Biochemist: One glutamate stands out on this target: it sits in a helix, and a lysine, an arginine and an isoleucine from the binder all press on it. The target is a type II toxin-antitoxin system HicB family antitoxin from Burkholderiales, perhaps a single domain of it. The binder is an 82-residue minibinder.

Target: MNLNAVIERDLATGLLVGSVPGNPGAHTQGESIEKVRTSLAEVNELLLEEGALQPESEFIATTMLAVA

Starting binder: DDEGGGEAVLAFAIDVDKDDIDKDDIIAAQKKLGPNVKVRIKELPSGKYRIIVLIRADDKEEAERLAEKFKEKIQEAIEEAQ

Computed backbone of the complex, before any changes:
Amino acid sequence: MNLNAVIERDLATGLLVGSVPGNPGAHTQGESIEKVRTSLAEVNELLLEEGALQPESEFIATTMLAVA
Amino acid sequence: DDEGGGEAVLAFAIDVDKDDIDKDDIIAAQKKLGPNVKVRIKELPSGKYRIIVLIRADDKEEAERLAEKFKEKIQEAIEEAQ
């Protein structure tokens, strides 16, 4: 199973935060992309095994916008 | 069915040094909070445990309270092992 992860930097703490679109209660944080990515996968694996992976929306795409 | 959506789910991970705490103390912390908290323990090559935590609660505020209490119990176990 493949999930789409978004990694952002929390500007208040400077830590990276990872989440899967459509699943607001599951997230991880850390100082490196690899730590966040691997821990986020493990969190979602547990959710799946426990029947708790119930996305509120379906991921479709990311896209680029030019704003003035 | 949407009433099941009234239940809040919170999931996260904590990395702790294996020298600071053992698996039995992590399991004891989970058990003190009850069946609404589930954990999975993974050993990392770095010499840490990764504690993957799943919390189910009646609402988001209660889920966050249980998460903070779990973190407090982990910290207490680390301090008692010192």

That glutamate is the target's Glu42. Everything we say about structure or binding here is computed; none of it has been measured.

Structural biologist: In the starting model, three binder strands cover the site. Strand 1 runs along the target's loop at Gly25 to His27, where Ala11 makes backbone hydrogen bonds to Gly25 and His27. Strands 2 and 3 face the helices. Lys42 and Arg50 form salt bridges with Glu42, Arg40 pairs with Glu49, and Ile52 and Leu54 cover a greasy patch around Val43, Leu46 and Leu47.

Biochemist: Start with Lys38→Val, on strand 2. The lysine lies against the target's Glu50. What does the swap do?

Structural biologist: Predicted affinity increases, so this mutant becomes the incumbent. Val38 makes only light contact with Leu46 and Glu50, so the contacts explain little. Perhaps a nonpolar side chain simply suits the neighborhood of Leu46 better.

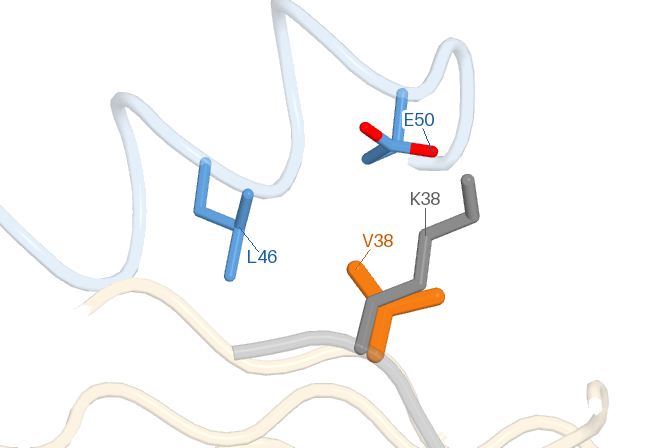
Lys38→Val in close-up, with the old side chain in gray, the new one in orange, and the target's Leu46 and Glu50 in blue. Only one of the repeated predictions is pictured each time, with dashes for its possible hydrogen bonds; a bond that most other predictions lack is treated as absent in the text.

Biochemist: Next, Phe12→Leu + Arg50→Leu + Ile52→Leu + Arg56→Glu. Phe12 brushes His27 and Val43. Arg50 hydrogen-bonds to Thr38, lies on Ser39 and bridges to Glu42. Ile52 covers Glu42, Val43 and Leu46, and Arg56 hydrogen-bonds to the backbone of Glu50.

Structural biologist: Computed binding goes down sharply, and the incumbent stays. The model finds no placement worth trusting, so there are no new contacts to read. One likely factor is charge: Leu50 cannot pair with Glu42, and Glu56 brings an acid close to Glu50.

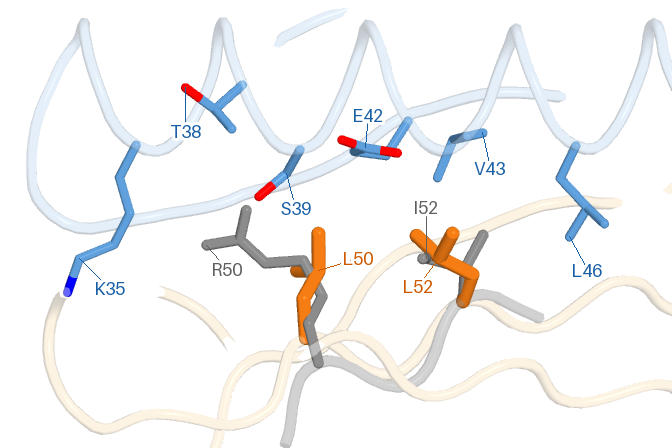
Ile52→Leu and Arg50→Leu, with the target's Lys35, Thr38, Ser39, Glu42, Val43 and Leu46.

Biochemist: Then Ala11→Val + Phe12→Gln + Arg50→Tyr + Leu54→Lys. Besides its backbone bonds, Ala11 sits against Ala26 and Leu47. Phe12 and Arg50 have the roles just described, and Leu54 rests on Leu46, Glu50 and Ala52.

Structural biologist: This mutant ranks far worse than the incumbent, which is kept. Again the pose is unreliable. Tyr50 has no charge to offer Glu42, which may contribute, but four changes arrive together and none can be singled out.

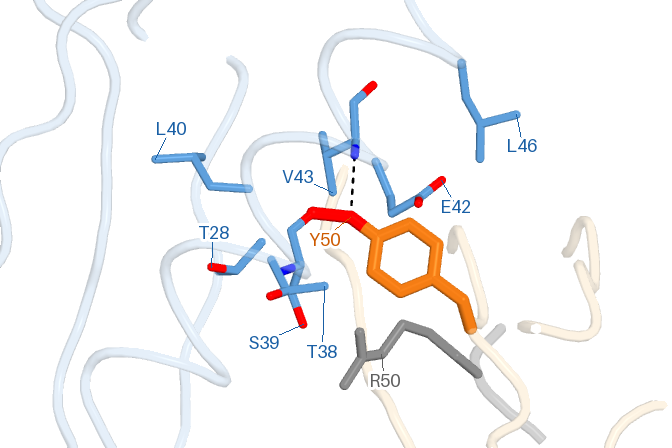
Arg50→Tyr, with the target's Thr28, Thr38, Ser39, Leu40, Glu42, Val43 and Leu46.

Biochemist: A single change now: Ala13→Arg, on strand 1. The alanine lightly touches His27, Thr28, Ser39 and Val43.

Structural biologist: There is a large predicted loss, and the incumbent holds. No dependable pose emerges. The probable problem is a charged side chain replacing a small nonpolar one beside Val43.

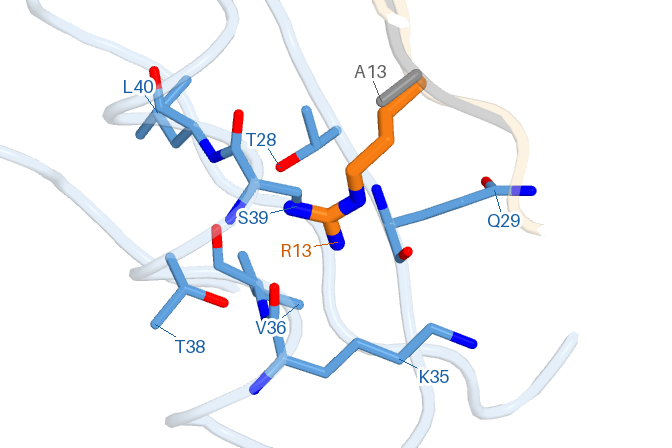
Ala13→Arg laid onto the earlier design's pose, with the target's Thr28, Gln29, Lys35, Val36, Thr38, Ser39 and Leu40.

Biochemist: What about Leu10→Met + Ala13→Asp + Arg50→Leu + Ile52→Thr? Leu10 packs against Gly25. Ala13, Arg50 and Ile52 touch what they did before.

Structural biologist: By the score it is greatly inferior, so the incumbent remains. The model cannot settle on a binding mode. Leu50 gives up the charge facing Glu42, a plausible contributor, though the set doesn't separate its members.

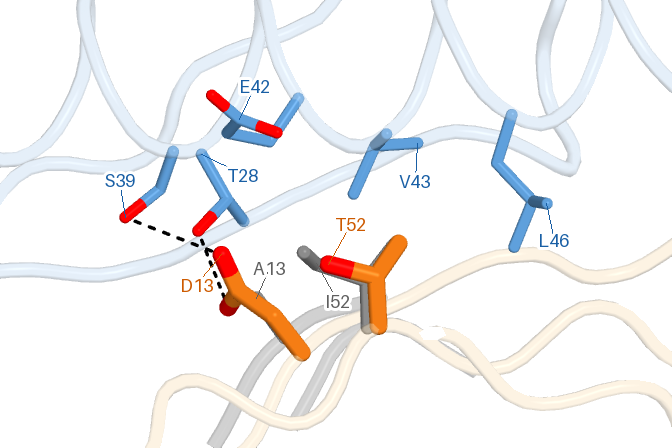
Ala13→Asp and Ile52→Thr, with the target's Thr28, Ser39, Glu42, Val43 and Leu46.

Biochemist: Consider Asp2→Glu + Leu10→Ile + Lys48→Glu + Leu54→Met. Asp2 and Lys48 have no steady contact with the target, Leu10 packs on Gly25, and Leu54 covers Leu46, Glu50 and Ala52.

Structural biologist: This one is superior by the score, and it replaces the incumbent. Glu48 now forms a salt bridge with the target's Lys35. Met54 covers Leu46, Leu47 and Glu50, Ile10 only grazes Gly25, and Arg40 loses its packing on Leu46. Residue 2 still touches nothing. The new charge pair is the most visible addition, but the gain belongs to the set.

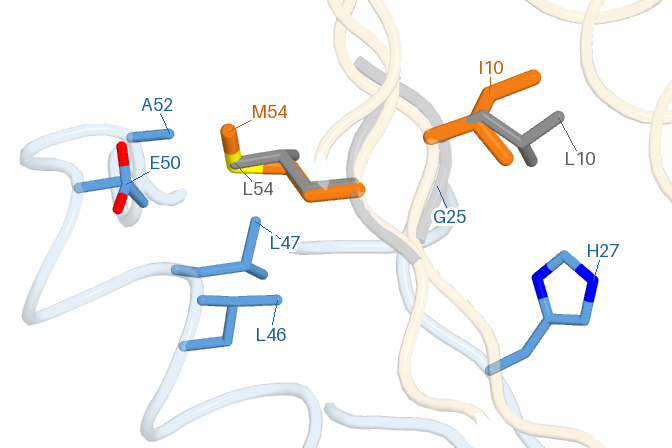
Leu54→Met and Leu10→Ile, with the target's Gly25, His27, Leu46, Leu47, Glu50 and Ala52.

Biochemist: From that new incumbent, try Arg56→Tyr. The arginine's side chain hydrogen-bonds to the backbone of Glu50.

Structural biologist: The mutant ranks worse, so the arginine stays. Tyr56 packs on Ala52 instead, and the hydrogen bond is gone. Tyrosine also lacks a positive charge to set near the acidic Glu50, which may be what costs it.

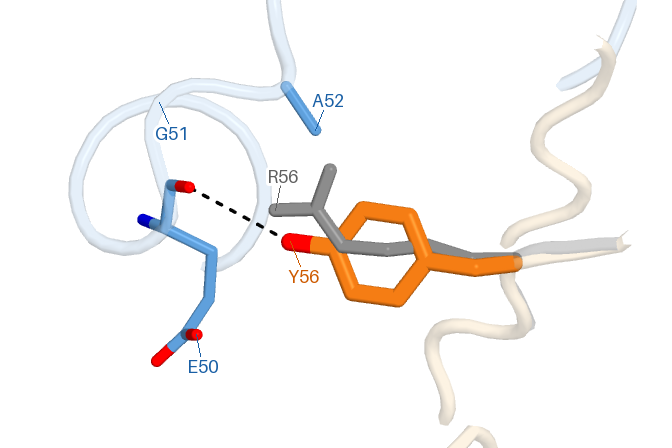
Arg56→Tyr, with the target's Glu50, Gly51 and Ala52.

Biochemist: Now Ala11→Val alone. The alanine pairs backbones with Gly25 and His27 and packs on Ala26 and Leu47.

Structural biologist: Predicted affinity decreases by a wide margin, and the incumbent is unchanged. The backbone bonds survive, and Val11 packs on Val43 and Leu47. Meanwhile the binder's Val9 loses its packing on Ala52. The extra bulk probably fits poorly between strand and target.

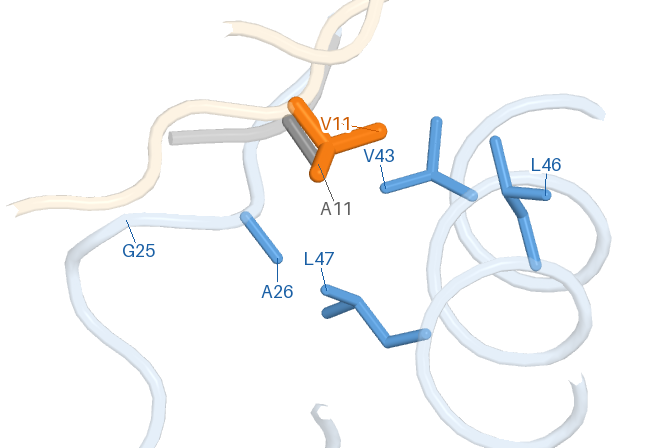
Ala11→Val, with the target's Gly25, Ala26, Val43, Leu46 and Leu47.

Biochemist: And Phe12→Leu + Arg40→Lys + Arg50→Ile + Arg56→Lys? Phe12 grazes His27, Thr28 and Val43, Arg40 bridges to Glu49, and Arg50 and Arg56 hold their places at Glu42 and Glu50.

Structural biologist: Computed binding falls steeply; the incumbent carries on. Lys40 reaches both Glu42 and Glu49, while Leu12 still brushes His27 and Val43. Ile50 keeps only Ser39, and Lys56 has no steady contact. An uncharged residue 50 leaving Glu42 is a likely part of the loss, though not an isolated one.

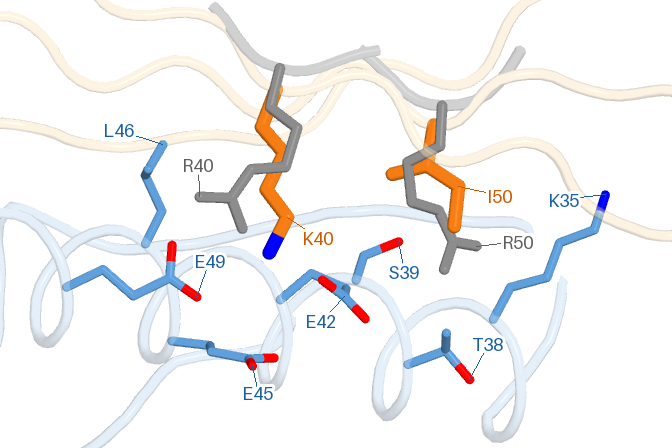
Arg50→Ile and Arg40→Lys, with the target's Lys35, Thr38, Ser39, Glu42, Glu45, Leu46 and Glu49.

Biochemist: Back to position 11 with Ala11→Leu, again replacing the alanine that packs on Ala26 and Leu47 and bonds through its backbone to Gly25 and His27.

Structural biologist: The predicted loss is large, and the incumbent keeps its alanine. Leu11 retains all those contacts and adds Val43, yet Val9 again comes away from Ala52. More contact does not mean a better rank here; size is the likely trouble.

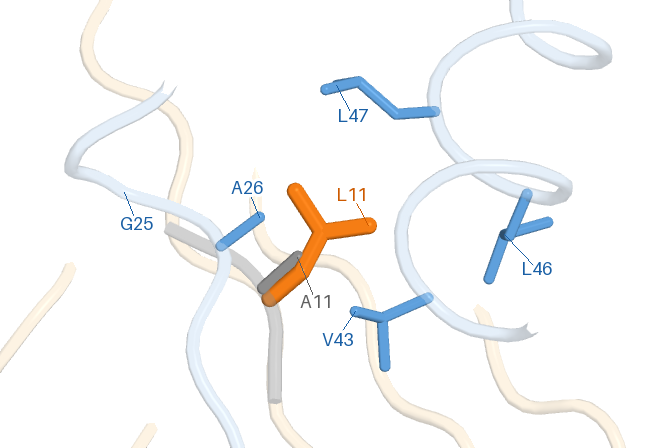
Ala11→Leu, with the target's Gly25, Ala26, Val43, Leu46 and Leu47.

Biochemist: How about Ile10→Lys + Ala11→Arg + Arg50→Ile + Met54→Pro? Ile10 grazes Gly25, Met54 covers Leu46, Leu47 and Glu50, and Ala11 and Arg50 are as before.

Structural biologist: It ranks far below the incumbent, which stands. No credible pose comes back. Arg11 is much larger than alanine and charged, a probable handicap beside Ala26 and Leu47, but its share can't be separated.

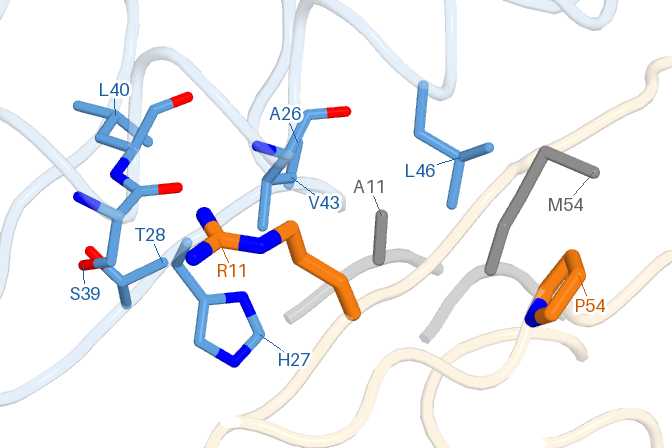
Ala11→Arg and Met54→Pro laid onto the earlier design's pose, with the target's Ala26, His27, Thr28, Ser39, Leu40, Val43 and Leu46.

Biochemist: Take Ile10→Met + Phe12→Asn + Lys42→Arg + Ile52→Val. Ile10 and Phe12 make light contacts on strand 1, Lys42 packs on and bridges to Glu42, and Ile52 covers Glu42, Val43 and Leu46.

Structural biologist: The set is inferior by the score, though not drastically, and the incumbent stays. Arg42 keeps the salt bridge but loses the packing, Asn12 adds a light touch on Gln29, and Met10 and Val52 match their predecessors. Those contacts hardly account for the drop.

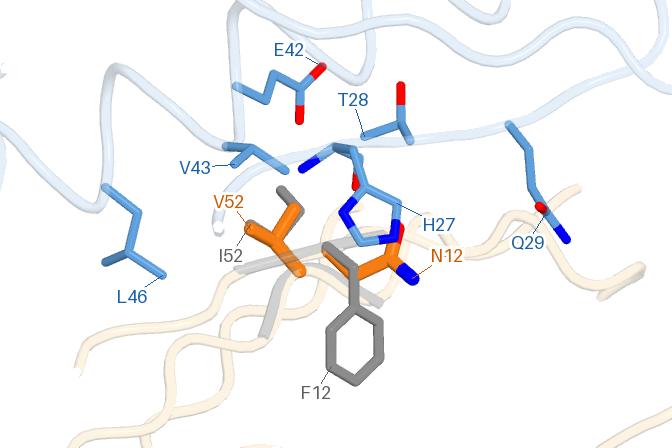
Ile52→Val and Phe12→Asn, with the target's His27, Thr28, Gln29, Glu42, Val43 and Leu46.

Biochemist: Then Arg56→Lys by itself, in place of the arginine that hydrogen-bonds to the backbone of Glu50.

Structural biologist: Predicted affinity is essentially level, so the incumbent is retained. Lys56 loses the hydrogen bond and lightly touches Glu50 and Ala52. Keeping the positive charge may be enough at this spot.

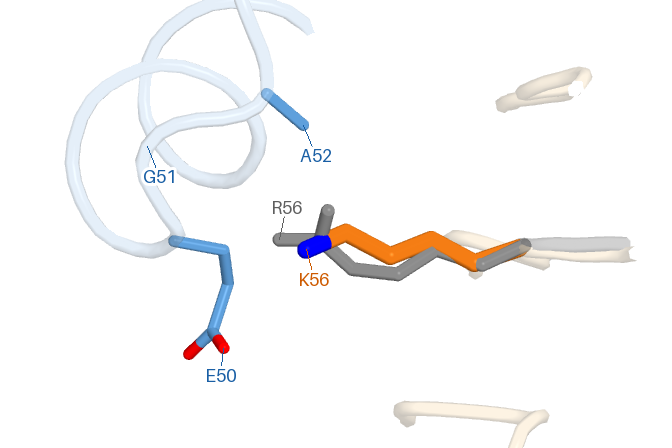
Arg56→Lys, with the target's Glu50, Gly51 and Ala52.

Biochemist: Next comes Asp15→Gly + Glu48→Met + Arg50→Asp + Val53→Ala. Asp15 grazes Lys35, Glu48 bridges to it, Arg50 serves Thr38, Ser39 and Glu42, and Val53 brushes Leu46.

Structural biologist: A steep predicted loss follows, and nothing is carried forward. Asp50 hydrogen-bonds to Ser39, Gly15 and Met48 leave Lys35 unattended, Ala53 still brushes Leu46, and Arg40 regains packing on Leu46. An acid near Glu42 should be repelled, which may weigh heavily among the four.

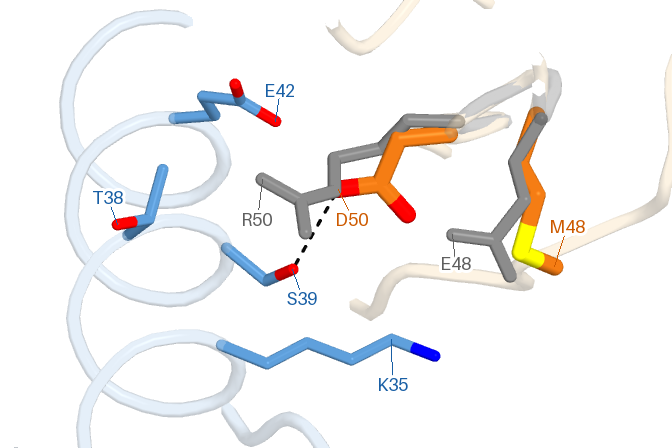
Arg50→Asp and Glu48→Met, with the target's Lys35, Thr38, Ser39 and Glu42.

Biochemist: What of Lys42→Leu + Glu48→Pro + Ile52→Thr + Met54→Phe? These residues meet, in order, Glu42; Lys35; Glu42, Val43 and Leu46; and Leu46, Leu47 and Glu50.

Structural biologist: The mutant ranks much worse, leaving the incumbent in place. Its pose can't be relied on. The set drops two charges that had partners, Lys42 and Glu48, which plausibly hurts.

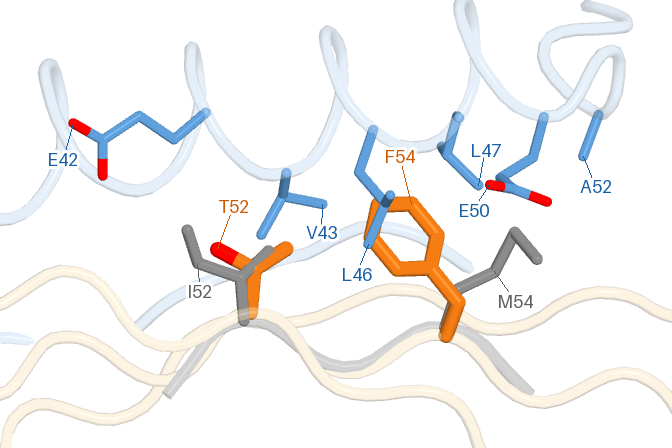
Met54→Phe and Ile52→Thr laid onto the earlier design's pose, with the target's Glu42, Val43, Leu46, Leu47, Glu50 and Ala52.

Biochemist: Now a mostly charge-altering set: Asp15→Lys + Arg40→Asp + Lys42→Gln + Arg50→Lys. Asp15 grazes Lys35, Arg40 bridges to Glu49, and Lys42 and Arg50 both bridge to Glu42.

Structural biologist: Computed binding goes down by a large step, and the incumbent persists. The model offers no firm arrangement. Asp40 would face Glu49 with like charge, as Lys15 would Lys35, so repulsion is a reasonable suspect.

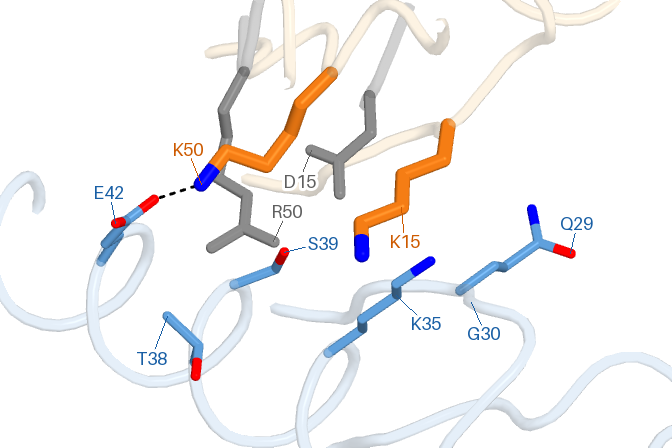
Arg50→Lys and Asp15→Lys, with the target's Gln29, Gly30, Lys35, Thr38, Ser39 and Glu42.

Biochemist: And Ile10→Ser + Ala11→Phe + Val38→Lys + Lys42→Asn? Ile10 grazes Gly25, Ala11 holds the loop, Val38 lightly touches Leu46 and Glu50, and Lys42 bridges to Glu42.

Structural biologist: It is inferior by a wide margin, so the incumbent remains. Phe11 packs on Gly25, Ala26, Val43 and Leu47 but loses the backbone bonds. Ser10 touches nothing steadily, Lys38 packs on Glu50, and Asn42 only hydrogen-bonds to Glu42. Arg50 gains packing on Thr38, while Val9 loses Ala52 and both Ile52 and Met54 lose Leu46. Phenylalanine's bulk may be what disturbs the strand.

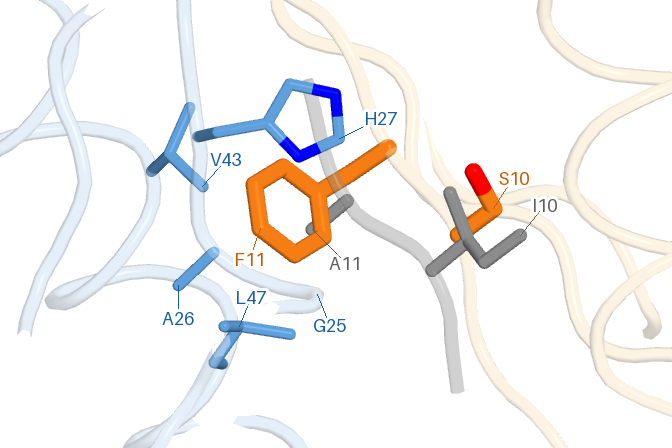
Ala11→Phe and Ile10→Ser, with the target's Gly25, Ala26, His27, Val43 and Leu47.

Biochemist: Consider Ala11→Leu + Val38→Ala + Arg40→Tyr + Arg50→His. The old residues hold the loop, touch Leu46 and Glu50, bridge to Glu49, and bridge to Glu42.

Structural biologist: The predicted loss is again large, and the incumbent survives. No pose can be trusted. Leu11 brings its extra bulk, and Tyr40 cannot pair with Glu49; either could contribute.

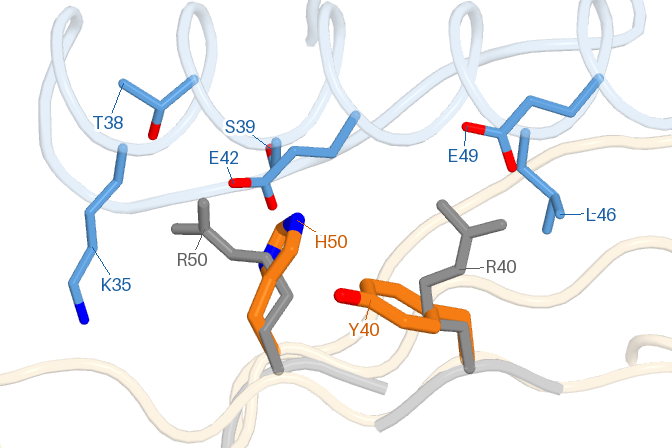
Arg40→Tyr and Arg50→His laid onto the earlier design's pose, with the target's Lys35, Thr38, Ser39, Glu42, Leu46 and Glu49.

Biochemist: That was the last mutant. Which design comes out on top?

Structural biologist: The incumbent that arose from Asp2→Glu + Leu10→Ile + Lys48→Glu + Leu54→Met, added to Lys38→Val. It ranks far better than the start, and its predicted interface is confident.

Final binder: DEEGGGEAVIAFAIDVDKDDIDKDDIIAAQKKLGPNVVVRIKELPSGEYRIIVMIRADDKEEAERLAEKFKEKIQEAIEEAQ

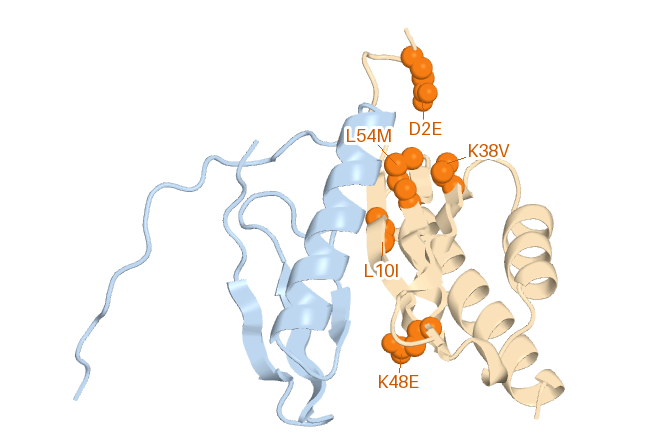
The whole final complex, with the target in pale blue, the binder in pale orange, and the side chains that differ from the start as orange spheres.

Biochemist: So what does this target want from a binder?

Structural biologist: The predictions favor matching its charges. Opposite Glu42 they favor Lys42 and Arg50; every set that altered either ranked worse, though always alongside other changes. Arg40 suits Glu49, and Glu48 suits Lys35, with the same caution about bundled changes. Near Glu50, position 56 tolerates arginine or lysine, but tyrosine ranks worse.

Strand 1 needs small residues. Ala11 is the clearest case, since valine and leucine each fail badly on their own. At Ala13, arginine alone does too.

Over Val43, Leu46 and Leu47, the predictions favor nonpolar side chains: Ile52 and Met54, with Val38 at the edge. Valine for lysine at 38 helps by itself, whereas methionine's benefit at 54 is not isolated.

What to avoid is bulk at 11, charge at 13, and acids facing Glu42 or Glu49. Nor should contacts simply be counted: Leu11 gains one and still ranks far worse.